The binder covers a surface of RNA 2',3'-cyclic phosphodiesterase from Clostridia that is built from strands and loops, with many positively charged side chains lying among hydrophobic ones.

Target sequence: MRCFISIELESSIKNNINDFILQNNLKKIFSGIRWTKPDNLHITLAFLGDISADEISDVKKILTEIAQNHMPFYIELSGLGFFPNLKHPRVLWIGIKEQLNLLKLKDDIDKKLDVFDISYDKKPFSPHLTIGRIRDTLKIEPKAVAELEFKGSFLVTEIYLMKSDLSPTGANYTNLYNVKLG

Starting binder, a 63-residue minibinder: MTPEELEEELANSKPDDPAEVLLDLYEKYGDEFWEFVEEYQKKHGKQDFFWIMIDRFLEKIFG

A model of the two together, with the target as the first chain:
Amino acid sequence: MRCFISIELESSIKNNINDFILQNNLKKIFSGIRWTKPDNLHITLAFLGDISADEISDVKKILTEIAQNHMPFYIELSGLGFFPNLKHPRVLWIGIKEQLNLLKLKDDIDKKLDVFDISYDKKPFSPHLTIGRIRDTLKIEPKAVAELEFKGSFLVTEIYLMKSDLSPTGANYTNLYNVKLG
Amino acid sequence: MTPEELEEELANSKPDDPAEVLLDLYEKYGDEFWEFVEEYQKKHGKQDFFWIMIDRFLEKIFG
């Protein structure tokens, strides 16, 4: 089962993101983007890939233990960018300002995954919020990106284990487990 | 790499995780990897299986 660990967004932030997209005509400026459905908006903490039922059970234990040691914290969303870069854009994202509690939470998740010998993507943590994906070639004018500003904040109160199912029509995410911080 | 060479690399892989082939190519070729992908898409047009492999690869490396 293909899984990831995530933070989910509040409805108010989802609405503010939708308003930002509409008010700045982003669907027209960046034509050809497959925009992330509001229910699919999330911040990935760890991508696990395909894991077994026993590993899923272990991840649930990991999240429960970690949640007891972390208090809720605010995240600030700021900026707009593309992965891997503007020349070959494949992912449109909103940035996250550096937040030490987020970095500590990520570090503790990684350490527990290592102790349980659960595989995850070990690339350096680059927290972001994906709002669209690009399948075809898209030309991006750097000035159009530089003039766009989204700003928002919300309280992180829970962490999630999610199932990912990717199809030609998009991504389907299923909540497998969630736990409150604190 | 040509579209034919990329197709051969994908065809010769074991399908436990096809995104691993793309990751290996990305690590080997860096930014040129994206040019190979774009040339492949130009030649073959819209193919659901290739789009799903790219989406799996992007999800693996960017989340």

All structures and binding effects here are a model's informed guesses, and none is measured. Substitutions are always in the binder, and each design is compared with the current lead, initially the starting sequence.

## Design 1

What do Trp34Leu, Leu58Pro and Phe62Asn do together?

Prediction: Binding is much weaker, and the model cannot place the binder reliably. The original side chains rest on target Phe83, Pro84, His88 and Arg90. The replacements offer less hydrophobic surface, and proline probably distorts helix 4.

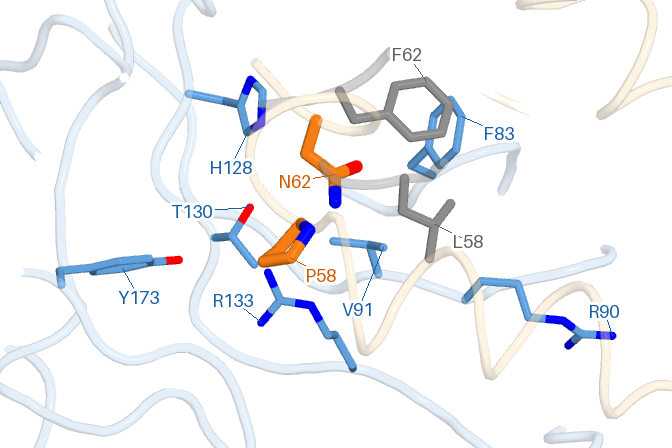
Phe62Asn and Leu58Pro near target Phe83, Arg90 and His128, with old side chains gray, new ones orange and target residues blue. Throughout, dashed lines are the polar contacts of just the one model drawn; the text follows the consensus of the predictions, so the two can differ.

## Design 2

How does the binder fare with Asp48Glu, Ile61Val and Phe62Ala?

Prediction: The set is expected to be very damaging, leaving no dependable pose. The original residues touch target Pro168, Lys123 and the Phe83/Pro84 patch, respectively. Which change matters most is unclear.

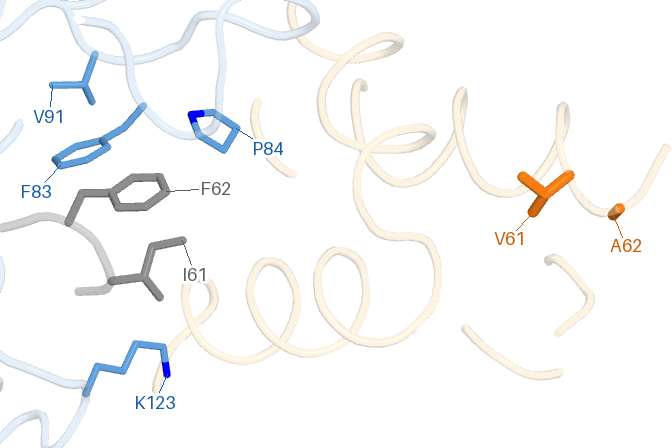
Phe62Ala and Ile61Val overlaid on the lead's pose, near target Phe83, Pro84 and Lys123.

## Design 3

What follows from Trp51Tyr, Lys60Arg and Ile61Val?

Prediction: Binding is stronger, and this becomes the current lead. Tyr51 keeps the packing on target Arg135 and adds a hydrogen bond to Asp136. Arg60 stays against target Phe47 and forms a salt bridge with Asp121, while Val61 only grazes Lys123. The new polar contacts plausibly outweigh a lost bridge between binder Arg56 and target Asp50.

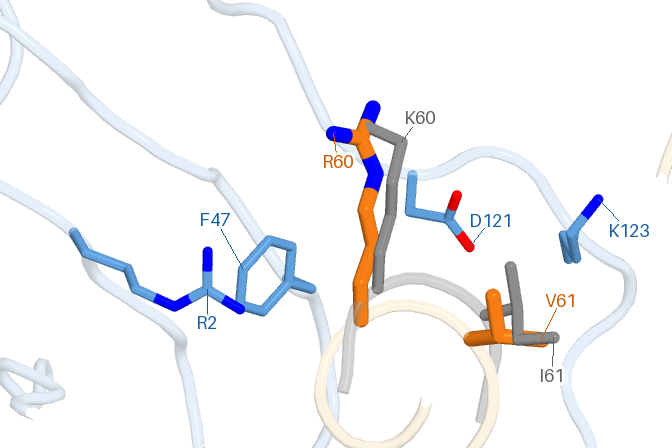
Lys60Arg and Ile61Val near target Phe47, Asp121 and Lys123.

## Design 4

What is the effect of Leu23Phe, Glu35Asp and Glu59Lys?

Prediction: Modelled binding weakens. Binder Glu59 pairs with target Arg2 and hydrogen-bonds to Ser164 and Tyr173. Lys59 bonds to target His42 and Thr44 instead, but sits near Arg133, where repulsion is likely. Phe23 gains packing on target Lys123, and position 35 still just brushes His88.

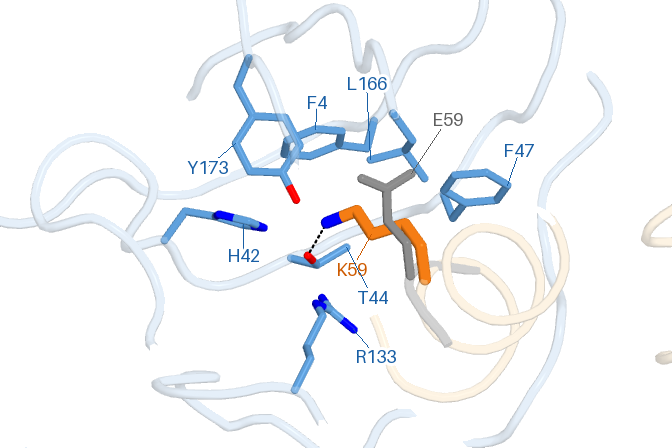
Glu59Lys among target His42, Thr44, Phe47 and Arg133.

## Design 5

Do Asp17Tyr, Asp48Glu and Asp55Ser help or hinder?

Prediction: Binding is far weaker, with no trustworthy placement. Binder Asp17 and Asp55 form salt bridges with target Arg2 and Arg135, which neutral replacements cannot do. Asp48Glu, beside target Pro168, may also contribute.

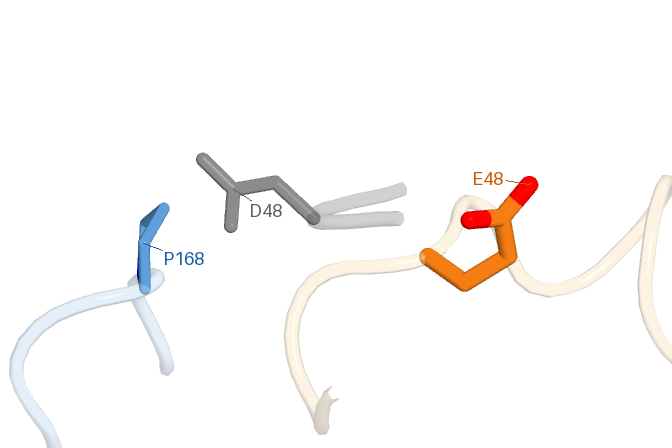
Asp48Glu overlaid on the lead's pose, beside target Pro168.

## Design 6

What happens with Glu35Asn, Arg56Tyr and Leu58Tyr?

Prediction: The trio is expected to be severely damaging, and the pose becomes uncertain. Binder Arg56 lies against target Arg2 and Leu166, and Leu58 against Arg90, Val91 and Arg133. Rigid rings may fit poorly there. Binder Glu35 has little contact to lose.

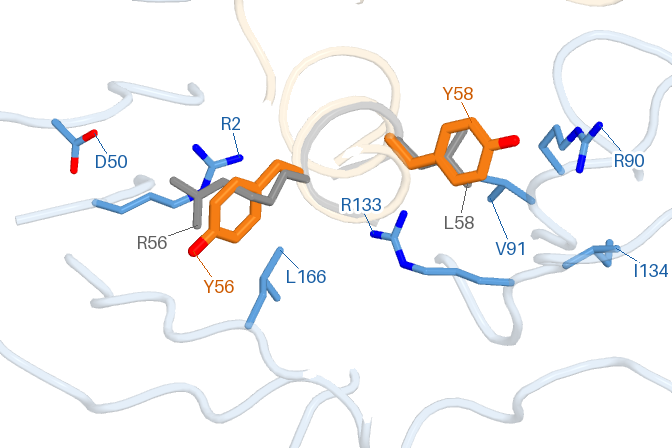
Leu58Tyr and Arg56Tyr near target Arg2, Arg90, Val91 and Leu166.

## Design 7

How do Trp34Phe, Ile54Leu and Phe62Ala affect the interface?

Prediction: They are expected to be advantageous, and this design takes over as the current lead. Phe34 adds target Phe83 to its contacts, and Leu54 settles on Arg90 and Arg135, which isoleucine only skims. Ala62 loses target Pro84 but gains a backbone hydrogen bond to Thr130.

Binder Tyr26 and Leu58 also reach target Phe83 now, suggesting that smaller side chains let their neighbors close in. With Val61 and Ala62 both present, Asp48Glu becomes the suspect in Design 2, although the backgrounds differ.

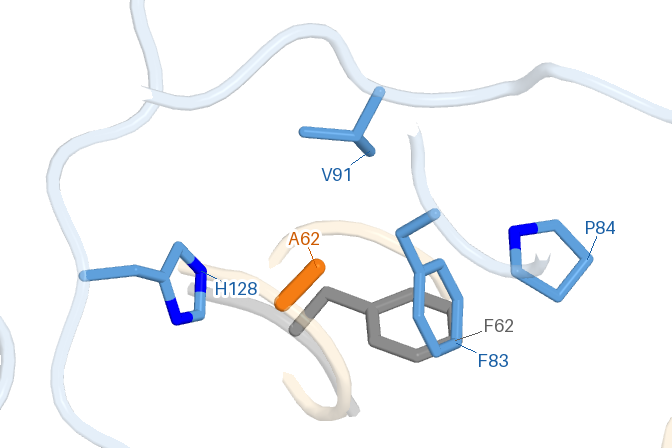
Phe62Ala near target Phe83, Pro84, Val91 and His128.

## Design 8

What comes of Gln41Glu, Ile52Leu and Arg56Lys?

Prediction: Binding is weaker. Glu41 gains a salt bridge with target Arg90 but loses glutamine's hydrogen bond to the Arg135 backbone, for which a carboxylate has no donor. Leu52 shifts from target Pro168 toward Leu166, while Lys56 keeps arginine's packing. Binder Tyr51 also loses target Asp136, which pairs with binder Lys46 instead.

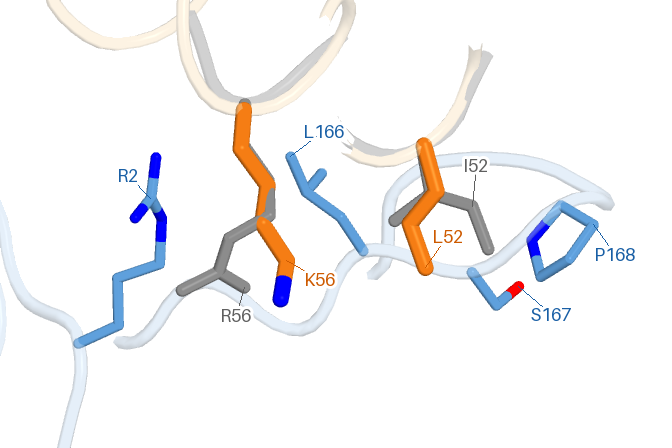
Arg56Lys and Ile52Leu near target Arg2, Leu166, Ser167 and Pro168.

## Design 9

Where do Phe34Met, Glu35Asn and Asp48Met leave the binder?

Prediction: Computed binding drops sharply, and no reliable pose emerges. Flexible methionine may be a poor stand-in for the ring lying on target Phe83, Pro84, His88 and Arg90. The other substitutions alter residues touching target His88 and Pro168, so the cause is unresolved.

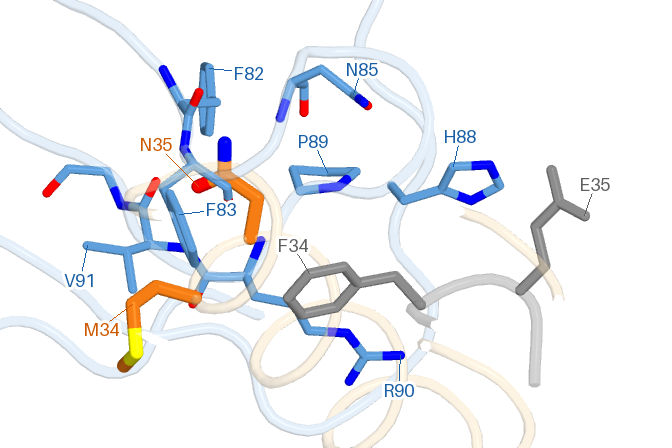
Phe34Met and Glu35Asn overlaid on the lead's pose, near target Phe83, His88 and Arg90.

## Design 10

How does the interface respond to Phe34Tyr, Asp55Val and Glu59Asp?

Prediction: Binding is much weaker, and the binder's placement is doubtful. Valine cannot replace Asp55's salt bridges to target Arg34 and Arg135. Asp59 keeps its charge but may be too short for glutamate's partners. The effect of Tyr34's hydroxyl cannot be separated out.

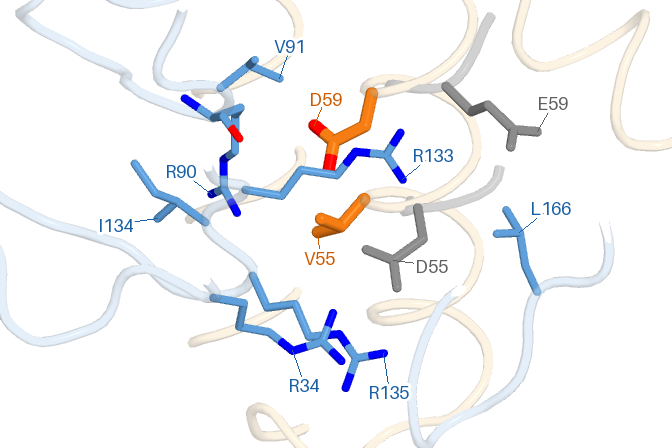
Glu59Asp and Asp55Val overlaid on the lead's pose, near target Arg34, Arg135 and Leu166.

## Design 11

What should be expected from Glu35Leu, Arg56Gln and Val61Asp?

Prediction: Heavy damage to modelled binding, with no credible pose. Binder Val61 now rests on target Phe83, probably a poor neighbor for a carboxylate. The other substitutions may disturb packing on target His88, Arg2 and Leu166.

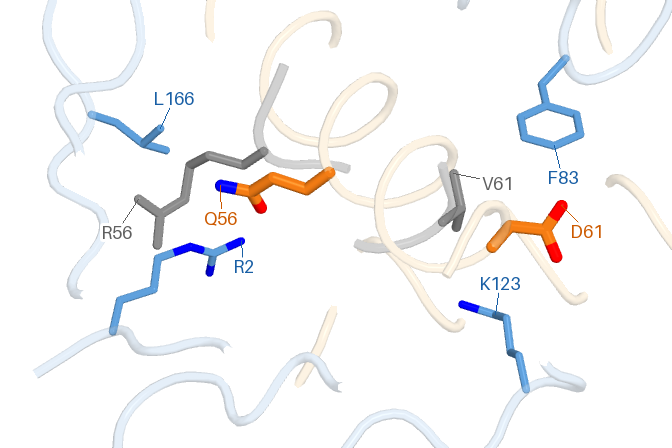
Arg56Gln and Val61Asp near target Arg2, Phe83, Lys123 and Leu166.

## Design 12

What results from Tyr51Gly, Leu54Phe and Leu58Ile?

Prediction: This design is expected to bind more weakly. Gly51 gives up target Asp136 and most contact with Arg135. Phe54 and Ile58 both keep target Arg90, but the former loses Arg135 and the latter Phe83 and Val91. Shape seems to matter here as well as hydrophobicity.

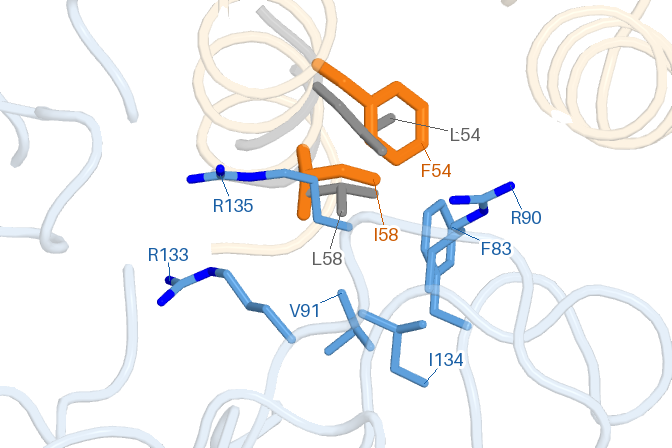
Leu58Ile and Leu54Phe near target Phe83, Arg90, Val91 and Arg135.

## Design 13

How do Tyr26Asn, Gln41Arg and Leu58Tyr play out?

Prediction: Binding is far weaker, and the model settles on no clear arrangement. Arg41 would bring positive charge toward target Arg90 and Arg135, where glutamine makes hydrogen bonds. The other substitutions replace side chains resting on target Phe83.

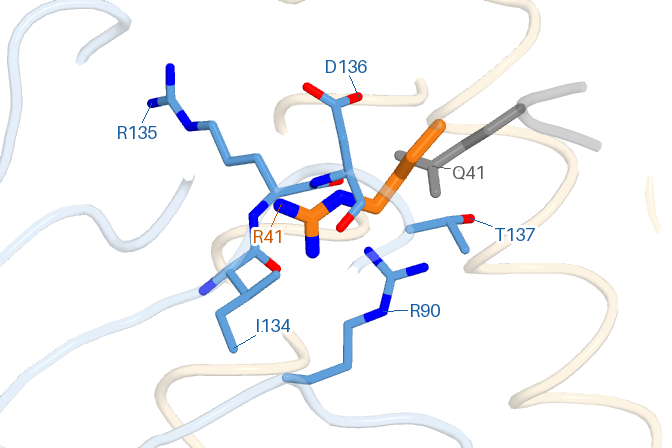
Gln41Arg overlaid on the lead's pose, near target Arg90, Arg135 and Asp136.

## Design 14

What changes with Asp16Gln, Leu58Val and Glu59Ser?

Prediction: The combination is expected to be highly damaging, and the pose is unreliable. Val58 may fall short of target Phe83 and Val91, and Ser59 cannot form a salt bridge with Arg2. Binder Asp16 only grazes target Asp50, so it seems less important.

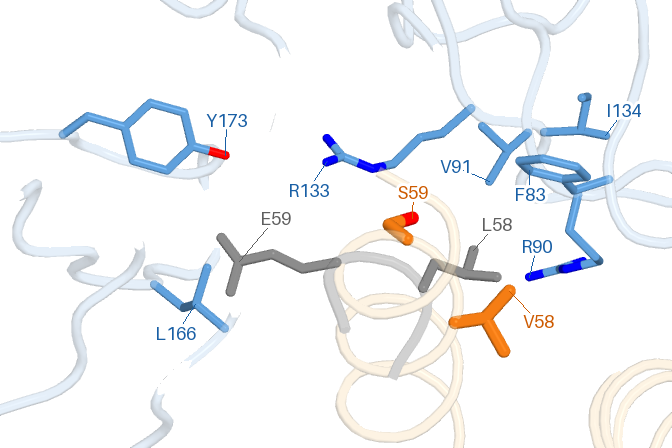
Glu59Ser and Leu58Val near target Phe83, Val91, Leu166 and Tyr173.

## Design 15

What is the outcome of Phe34Ala, Glu38Leu and Glu59Ile?

Prediction: Computed binding is greatly weakened, with no well-defined complex. Ala34 lacks the ring that covers target Phe83 and Pro84. Leu38 cannot make glutamate's hydrogen bond to target His88, nor Ile59 its bonds to Arg2, Ser164 and Tyr173.

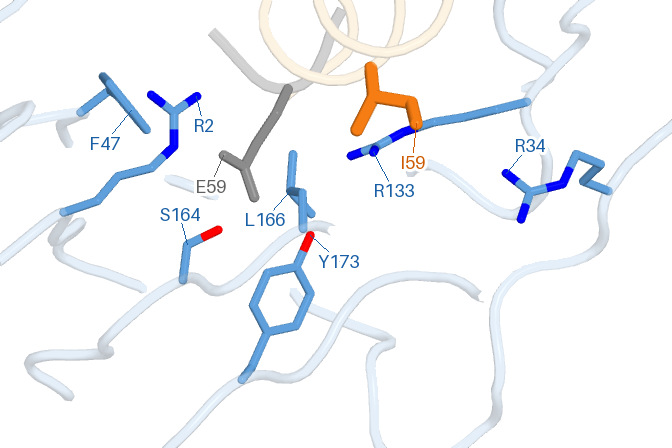
Glu59Ile overlaid on the lead's pose, near target Arg2, Ser164 and Tyr173.

## Design 16

What happens on restoring starting residues with Phe34Trp, Tyr51Trp and Leu54Ile?

Prediction: Binding is much weaker, though a pose remains. Trp34 keeps phenylalanine's partners, but Trp51 loses target Asp136 and Ile54 makes no lasting contact. Binder Glu35 and Glu38 also lose packing on target His88. Small losses may be adding up.

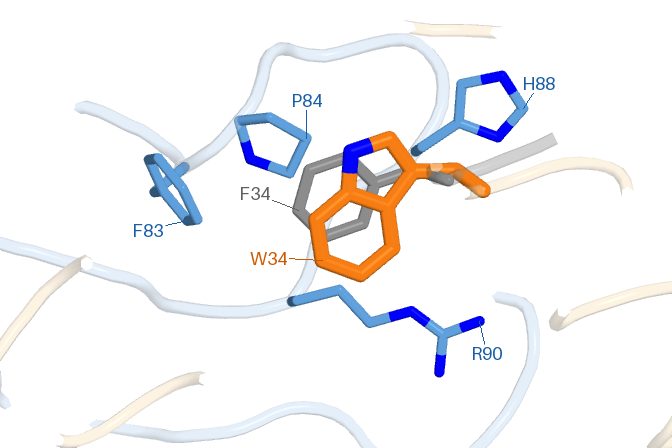
Phe34Trp near target Phe83, Pro84, His88 and Arg90.

## Design 17

What if Phe34Trp and Tyr51Trp come with Ala62Phe instead?

Prediction: Modelled binding is weaker than the current lead's. Trp51 holds target Asp136 this time, while Phe62 regains Pro84 but loses the backbone bond to Thr130. Binder Tyr26, Trp34 and Leu58 all lose target Phe83, perhaps displaced by the larger ring. The drop is milder than in Design 16, which may reflect Leu54, though position 62 also differs.

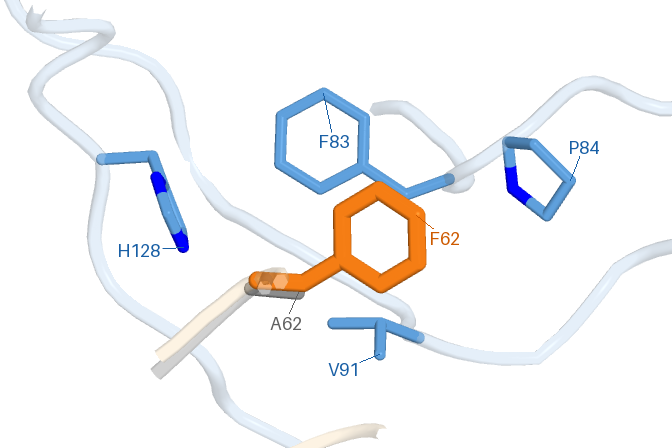
Ala62Phe near target Phe83, Pro84, Val91 and His128.

## Design 18

How does the binder respond to Asp55Lys, Leu58Phe and Glu59Gln?

Prediction: These are expected to be very damaging, and no convincing pose is found. Lys55 reverses the charge facing target Arg34 and Arg135, while Gln59 removes the charge paired with Arg2. Phe58 may also crowd target Phe83 and Val91.

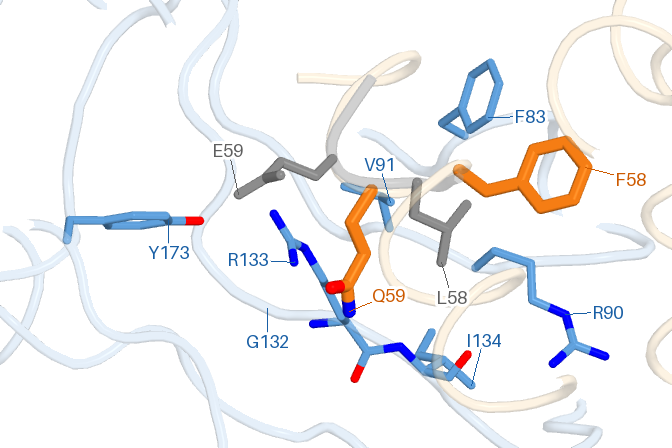
Glu59Gln and Leu58Phe overlaid on the lead's pose, near target Phe83, Val91 and Tyr173.

## What this target wants

Design 7 is the best overall, with a confidently modelled interface and much stronger predicted binding than the start. It carries Trp34Phe, Trp51Tyr, Ile54Leu, Lys60Arg, Ile61Val and Phe62Ala.

Final sequence: MTPEELEEELANSKPDDPAEVLLDLYEKYGDEFFEFVEEYQKKHGKQDFFYIMLDRFLERVAG

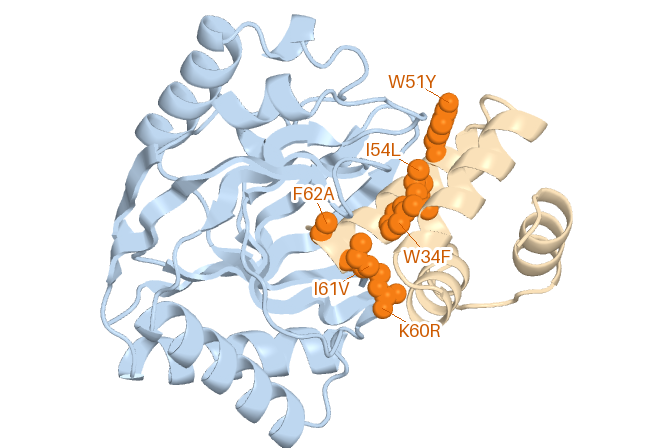
The final complex, with the target pale blue, the binder pale orange and side chains that differ from the start as orange spheres.

Because substitutions come in groups, preferences at single positions are inferences. The predictions favor acidic residues facing the target's arginines: binder Asp17 and Glu59 at Arg2, and Asp55 at Arg34 and Arg135. They also favor binder Arg60 opposite target Asp121, and hydrogen-bonding side chains at Glu38, Gln41 and Tyr51, facing target His88, Arg90 and Asp136, respectively.

Around target Phe83, Arg90 and Val91, the predictions favor close hydrophobic packing from binder Tyr26, Phe34, Leu54, Leu58 and Val61, with a small Ala62 whose backbone bonds to target His128 and Thr130. Binder Asp48, Ile52 and Arg56 cover the target's Leu166 to Pro168 stretch and appear best kept.

The predictions argue against removing or reversing the charges at binder positions 55 and 59, shortening Glu59, placing a positive charge at 41 or a negative one at 61, and replacing Leu58 with a ring or a beta-branched side chain.